Sequence changes in a minibinder against a Fido domain-containing protein

The target is a Fido domain-containing protein from Jiangellaceae.

Target sequence: MTVYLSLVDVLAVAEEILDRPAEVRDLGLLDSAVHRPQASMFDADAYPDVPTKAAAVLESLARNHPLIDGNERLAWAATPVVLLENGLSLLDVDQIVAYDFMIEVAEGKLELAEMAAWLAENVTPLD

Starting binder sequence: DEKRRRLFAAFGYLFEKQLQGKLTSETLRRFQELAKRLMKAETEEELEEIEEEIEELIEEVEE

A model of the two together, with the target as the first chain:
Amino acid sequence: MTVYLSLVDVLAVAEEILDRPAEVRDLGLLDSAVHRPQASMFDADAYPDVPTKAAAVLESLARNHPLIDGNERLAWAATPVVLLENGLSLLDVDQIVAYDFMIEVAEGKLELAEMAAWLAENVTPLD
Amino acid sequence: DEKRRRLFAAFGYLFEKQLQGKLTSETLRRFQELAKRLMKAETEEELEEIEEEIEELIEEVEE
């Protein structure tokens, strides 16, 4: 039921935004970022809802720097895509609000739970 | 399957343009409609139609 981005999916997003194949610095970190949302702990989902799963991808891409360049751009581009594939839209979010959010993410000022809360507050159902 | 992936990847490009303040209200409306259509698309013909419209949106954004 939950849709997850694969390694191939995230590389496709990177290629679209960079207009060339992504230069991967650490394939293991990229693989880890895309699989993080599926993690379990004690037989329970470590990231139990879609906004928290999207936050896990966002944080991993923005902070672990799996690409040579474009990690923050990929982190933003991939996040609303995974939300959209799960029926949640960020298209109604105010541009300035979203931009300020990404600045805080890039500056390392937000915890995972804060990123998840922001995403949850700003998504709307895709009819 | 592979086309569907590429269309979602193209949405990633458009989301980045939204963050940059480069989408008009009309472009956002068309984007949302295409997203709804892609989520419901079942045939290759439907995917091809959506692909064409996404390419038109991207061209307009790049102008």
């Amino acid at each position: 039921m939950t849709v997850y981005l694969s390694l191939v999916d995230v590389l496709a997003v990177a290629e679209e935004i960079l207009d060339r194949p992504a230069e991967v610095r650490d394939l293991g970190l990229l693989d880890s970022a895309v699989h993080r949302p599926q993690a379990s702990m004690f037989d329970a989902d470590a990231y139990p809802d879609v906004p928290t799963k999207a936050a896990a991808v966002l944080e991993s891409l923005a902070r672990n720097h799996p690409l040579i360049d474009g990690n923050e751009r990929l982190a933003w581009a991939a996040t609303p895509v995974v939300l959209l594939e799960n029926g949640l839209s960020l298209l109604d979010v105010d541009q300035i609000v979203a931009y300020d959010f990404m600045i805080e993410v890039a500056e390392g000022k937000l915890e995972l739970a804060e990123m998840a809360a922001w995403l949850a507050e700003n998504v709307t159902p895709l009819d | 399957d592979e086309k569907r992936r590429r269309l979602f990847a193209a949405f990633g490009y458009l989301f980045e343009k939204q963050l940059q303040g480069k989408l008009t209200s009309e472009t956002l409306r068309r984007f949302q409609e295409l997203a709804k259509r892609l989520m419901k698309a079942e045939t290759e013909e439907e995917l091809e139609e959506i692909e064409e419209e996404i390419e038109e949106l991207i061209e307009e954004v790049e102008e």

Every structure and every effect on binding described here is predicted by computation, and none is measured.

The first mutant, G12P/L19K/K36R, has a much lower predicted affinity than the starting binder. It cannot be placed reliably on the target, so only the old contacts offer clues. Binder L19, on helix 1, lies against target W76, A98, Y99 and M102, a largely nonpolar patch that probably suits lysine poorly. Proline at position 12 may also distort that helix, while K36R, near target L126 and D127, preserves the charge.

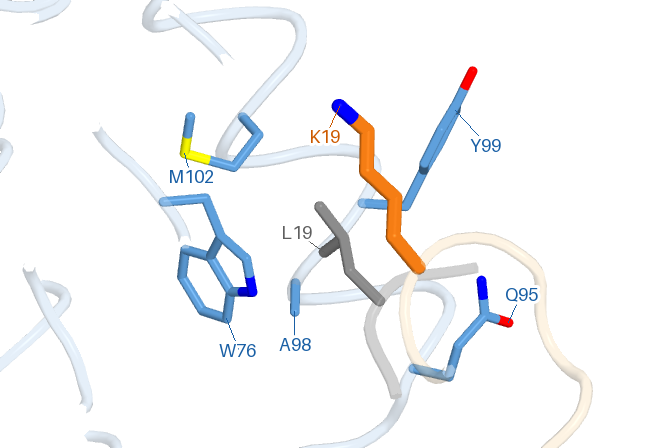
L19K, laid onto the earlier design's pose, is shown near target W76, Y99 and M102, with the old side chain gray, the new one orange and target residues blue. In every panel, a dashed line is a polar contact in that particular model; the text follows the consensus of the predictions, so the two can differ.

R5K/E16R/L28W comes out far behind in the prediction, again without a dependable binding mode. In the starting design, binder R5 forms a salt bridge with target D9, and binder E16 forms one with target R73. Lysine keeps the charge at position 5, but arginine at 16 would face a like charge, a plausible source of the loss. The bulky tryptophan on helix 2, near target L91, could also contribute.

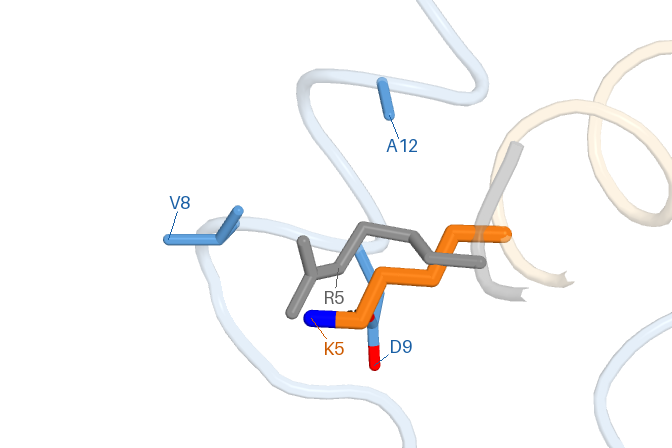
R5K is shown with target V8, D9 and A12.

F15R/E16A is computed to be strongly unfavorable, and its placement is also uncertain. Binder F15 normally rests among target P80, L84 and L91. Arginine would bring a charge into this hydrophobic surface while alanine gives up the pairing with target R73, and the two effects cannot be separated here.

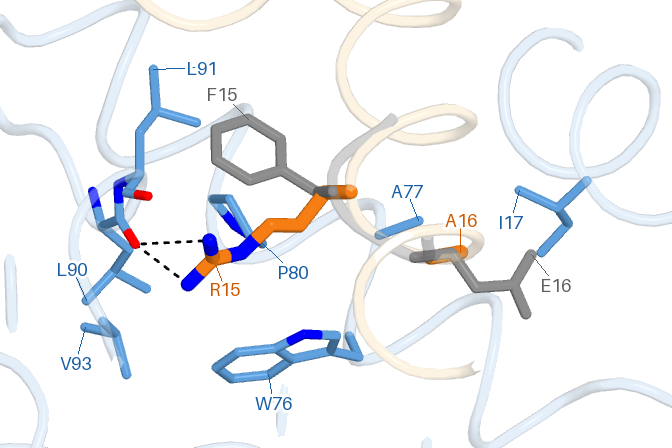
F15R/E16A is shown with target I17, W76, P80 and L91.

Predicted affinity is lower for F8H/L28F. Histidine keeps the contacts of binder F8 with target V81 and E85, reaches L5 and hydrogen bonds to E85, while binder F28 meets target L91. Elsewhere, binder Q18 lets go of target L91 and binder K17 comes near the like charge of target R73. With gains and losses mixed, the contacts give no clear cause.

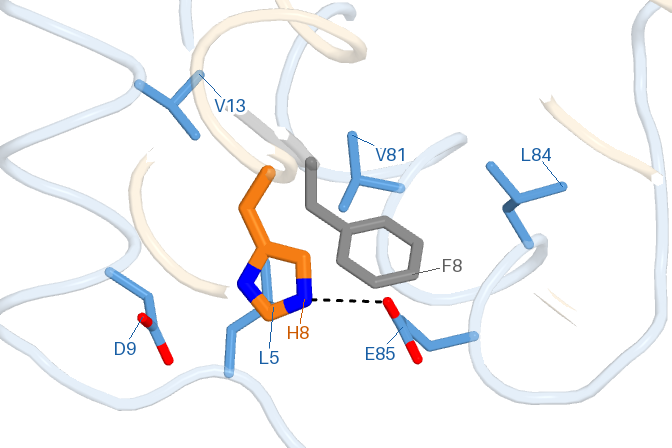
F8H is shown with target L5, V81 and E85.

R5T/F8R/Q32I comes out ahead in the prediction. Binder R8 still touches target V81, adds L5 and forms salt bridges with both D9 and E85. Arginine seems well suited to this site, with a long stem for the nonpolar residues and a positive tip for the acids. Binder T5 trades the old salt bridge to target D9 for a hydrogen bond, and binder I32 offers target L91 a more hydrophobic partner than glutamine. No one change can be given the credit, and all three are carried forward as the running best.

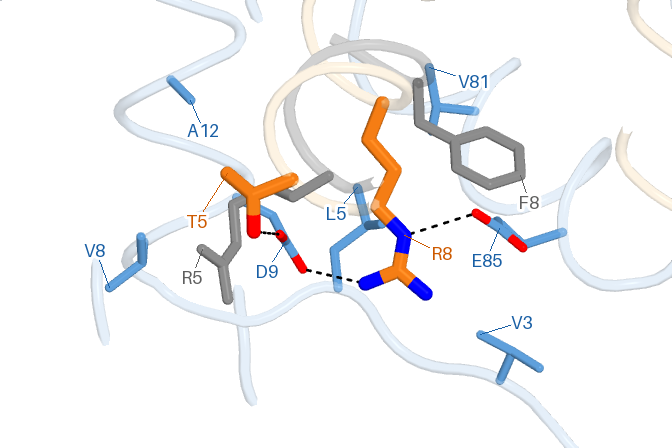
F8R and R5T are shown with target L5, V8, D9, V81 and E85.

F15I/E16F/F31L leaves predicted affinity about level with the running best and is not kept. Binder I15 retains target P80 and L91 but no longer reaches V81 or L84, and L31 touches target L91 as F31 did. Binder F16 loses the salt bridge but spreads across target I17, R73, W76 and A77. Added nonpolar contact may offset the losses, so the salt bridge appears replaceable in this setting.

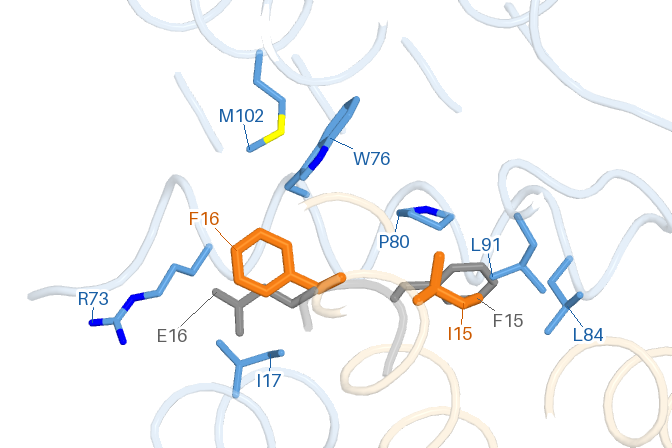
E16F and F15I are shown with target I17, R73, W76, P80, L84 and L91.

D1E/I32T is expected to reduce affinity. Binder position 1 has no lasting contact with the target in either form, which points tentatively to position 32 on helix 2. Threonine still touches target L91, but it is smaller and more polar than isoleucine and probably covers the leucine less well. A hydrogen bond gained between binder Q18 and the L91 backbone does not make up the difference.

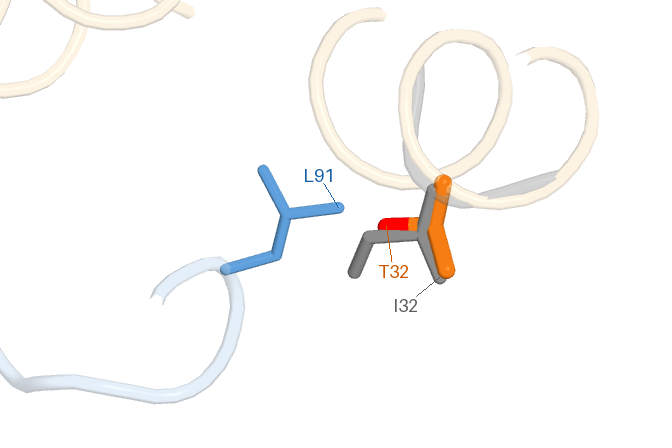
I32T is shown with target L91.

With L38Y/I54L, predicted affinity is higher. Binder L38, on helix 2, only grazes target L84 and E85, whereas the longer tyrosine lies against both and hydrogen bonds to E85. Binder R4 loses its salt bridge to that same glutamate. Position 54, on helix 3, stays clear of the target, so the tyrosine is the likelier cause, although an effect on the binder's own fold is possible. Both changes join the running best.

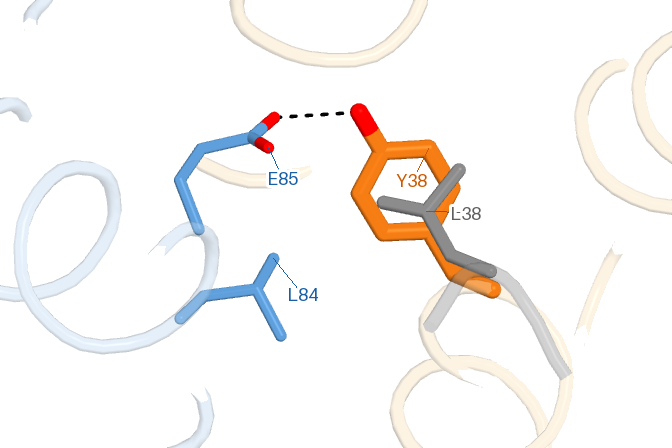
L38Y is shown with target L84 and E85.

Q18I/L19R falls behind the running best in the prediction. Binder I18 makes firmer contact with target L91 than glutamine did. Binder R19 keeps target W76, M102 and the backbone hydrogen bond to Q95, but loses A98 and Y99. A charged side chain seems to fill this patch less well than leucine.

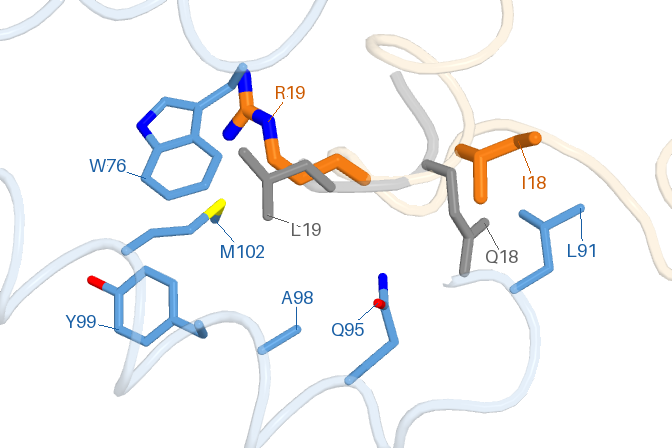
L19R and Q18I are shown with target W76, L91, Q95, A98, Y99 and M102.

The mutant F15M/Q18M is computed to be unfavorable. Binder M15 keeps target P80, L84 and L91 but loses V81, and M18 gains contact with L91 and a backbone hydrogen bond to Q95. Meanwhile binder L19 loses its own bond to target Q95, along with its contacts to W76 and A98. The cost may therefore lie partly in unseating a neighbor that is itself unchanged.

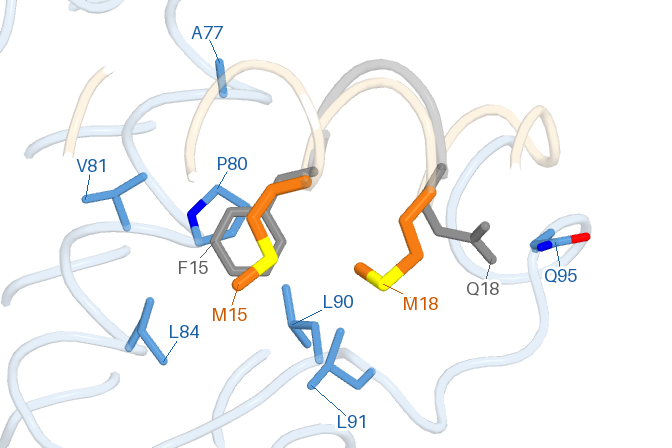
F15M and Q18M are shown with target P80, V81, L84, L91 and Q95.

Q20K/M39E makes little difference to predicted affinity, and the running best stands. Binder K20 gains contact with target W76 but approaches the positive R73. On helix 2, binder E39 keeps target L126 and gives up the contact that methionine made with L84. Either these positions tolerate charge or the small effects cancel.

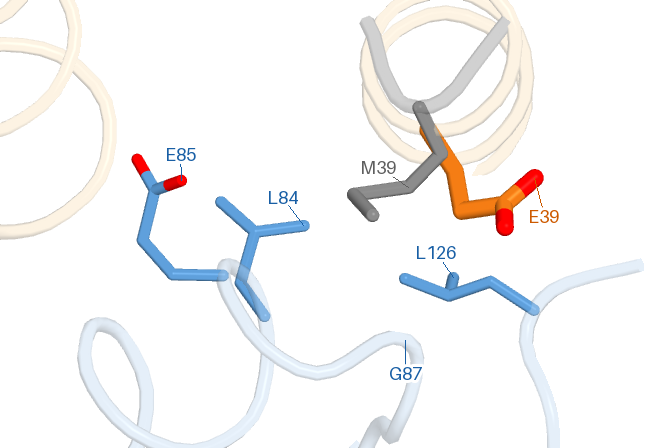
M39E is shown with target L84, E85 and L126.

A large drop in affinity is predicted for A9L/L19G/Q20D. Binder L9 adds a contact with target V13, and D20 makes no steady contact at all. Glycine at 19 removes the side chain that covered target W76, A98, Y99 and M102, and binder Y38 and M39 both lose target L84. Emptying the hydrophobic patch is the most plausible cause, perhaps compounded by the tendency of glycine to loosen a helix.

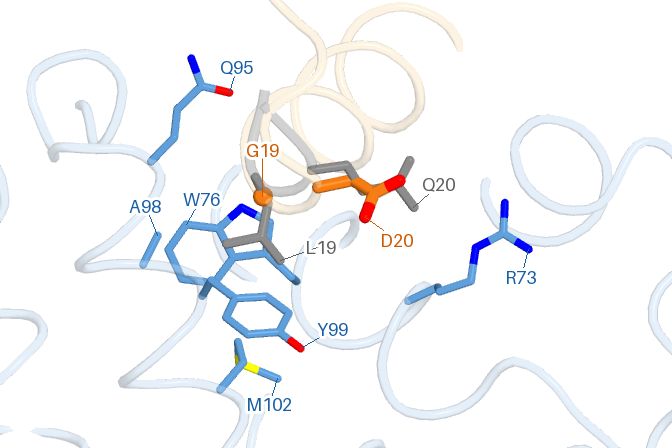
L19G and Q20D are shown with target R73, W76, Q95, A98, Y99 and M102.

R8H/L19F/Q20E comes out behind in the prediction. Binder H8 touches the same target residues as arginine, but hydrogen bonds replace the salt bridges to D9 and E85, as expected of a mostly uncharged side chain. Binder F19 keeps target W76 and A98 but shifts toward P80 and L90, leaving Y99, M102 and the bond to Q95. Binder E20 has no stable partner. Both the lost charge and the altered fit of the ring could matter.

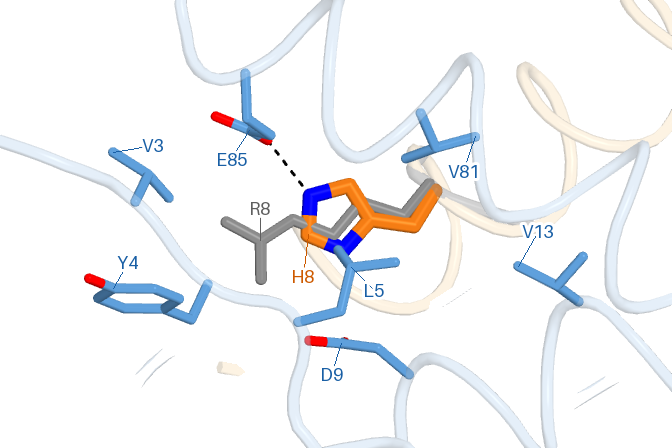
R8H is shown with target L5, D9, V81 and E85.

For F15R/I58R, predicted affinity is much lower. Binder R15 hydrogen bonds to the backbone of target L90 but loses V81 and L84, and binder L19 loses target A98 and its bond to Q95. A new salt bridge from binder R58, on helix 3, to target E16 does not compensate. Both mutants containing F15R fare very poorly, which suggests that this site needs a nonpolar side chain.

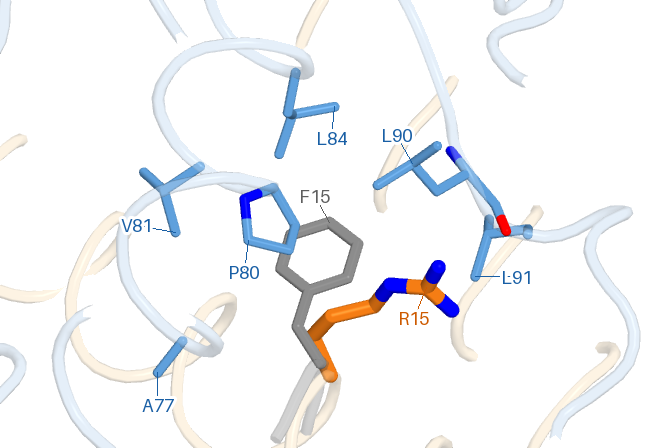
F15R is shown with target P80, V81, L84, L90 and L91.

E16D/F31L/Y38F is computed to be roughly neutral and is not carried forward. The shorter binder D16 keeps the salt bridge to target R73, and L31 keeps target L91. Binder F38 still lies against target L84 and E85 without the hydrogen bond, while binder R4 regains its salt bridge to E85. The ring at 38 may thus matter more than its hydroxyl, although the restored bridge could hide a loss.

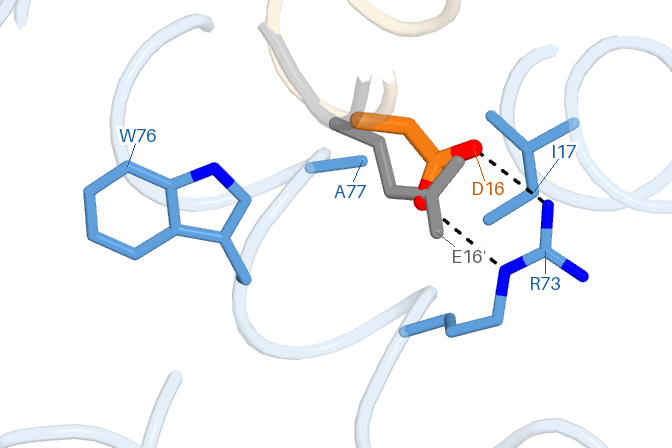
E16D is shown with target I17, R73, W76 and A77.

Predicted affinity hardly moves with L19M/I58F, so the running best is retained. Binder M19 loses target A98 but preserves W76, Y99, M102 and the backbone hydrogen bond to Q95, and binder F58 settles against target E16. Flexible and nonpolar, methionine appears to be a workable substitute for leucine here.

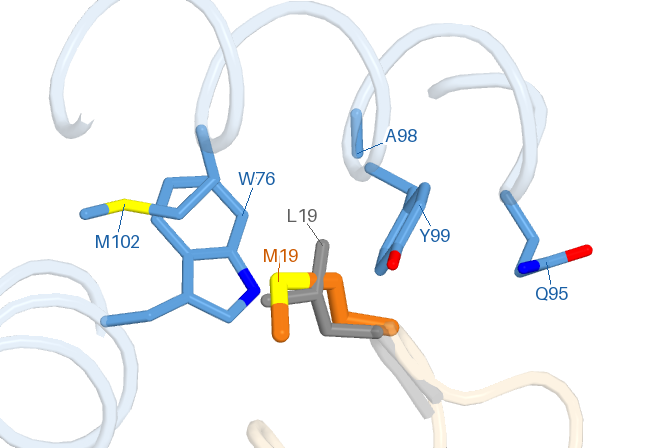
L19M is shown with target W76, Q95, A98, Y99 and M102.

R8Q/G12A/L19M is expected to reduce affinity. Binder Q8 hydrogen bonds to target E85 but loses L5 and the salt bridges. Binder A12 presses against target V13 and A77, while binder E16 loses close contact with target R73 and A77, and M19 now touches only W76. Since L19M was tolerated alongside I58F, the likelier causes are the lost charge at 8 or a displacement of helix 1 by the added methyl group at 12.

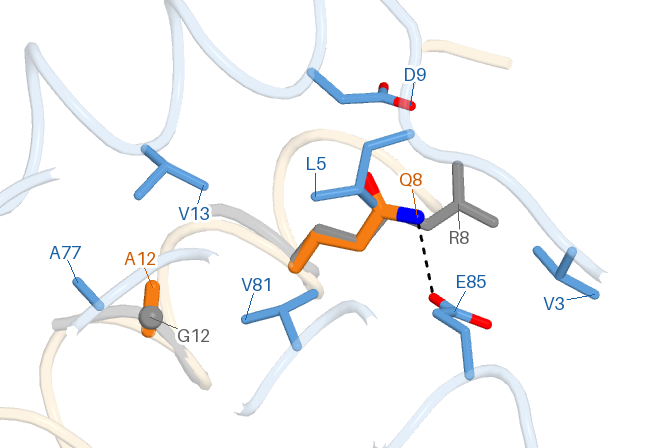
R8Q and G12A are shown with target L5, D9, V13, A77, V81 and E85.

The best design overall carries R5T/F8R/Q32I/L38Y/I54L. It comes out far ahead of the starting binder in the prediction, and its interface is modelled with confidence.

Final binder sequence: DEKRTRLRAAFGYLFEKQLQGKLTSETLRRFIELAKRYMKAETEEELEEIEEELEELIEEVEE

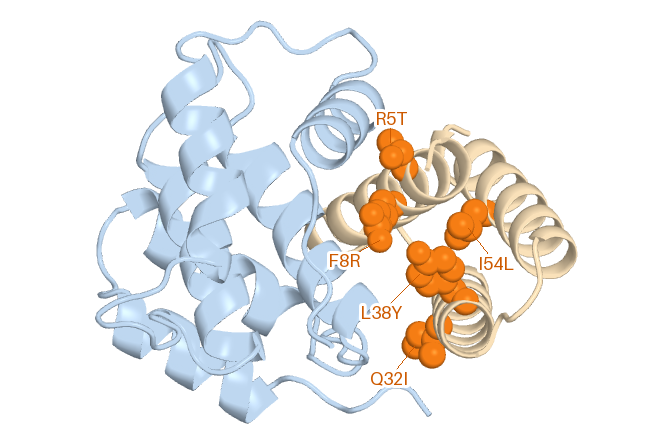
The final complex is shown with the target pale blue, the binder pale orange and the side chains that differ from the start as orange spheres.

The predictions favor a binder that covers this target's hydrophobic surfaces and pairs with the charges beside them, though all of these preferences are inferred from changes made in combination. On helix 1, they favor arginine at 8 between target D9 and E85, with T5 also bonding to D9. Position 15 suits phenylalanine against target P80, V81, L84 and L91, and position 19 suits leucine, or possibly methionine, against W76, A98, Y99 and M102. Position 16 accepts an acid paired with target R73 or, in one combination, phenylalanine. On helix 2, they favor nonpolar side chains at 31 and 32 over target L91 and an aromatic ring at 38 against L84 and E85.

The predictions argue against arginine at binder position 15 or 16, against a positive charge, glycine or phenylalanine at 19, against histidine or glutamine at 8, and against threonine at 32. Glycine remains the safest choice at 12. Extra contacts at positions 9, 18 or 58 do not rescue mutants in which L19 is lost or displaced.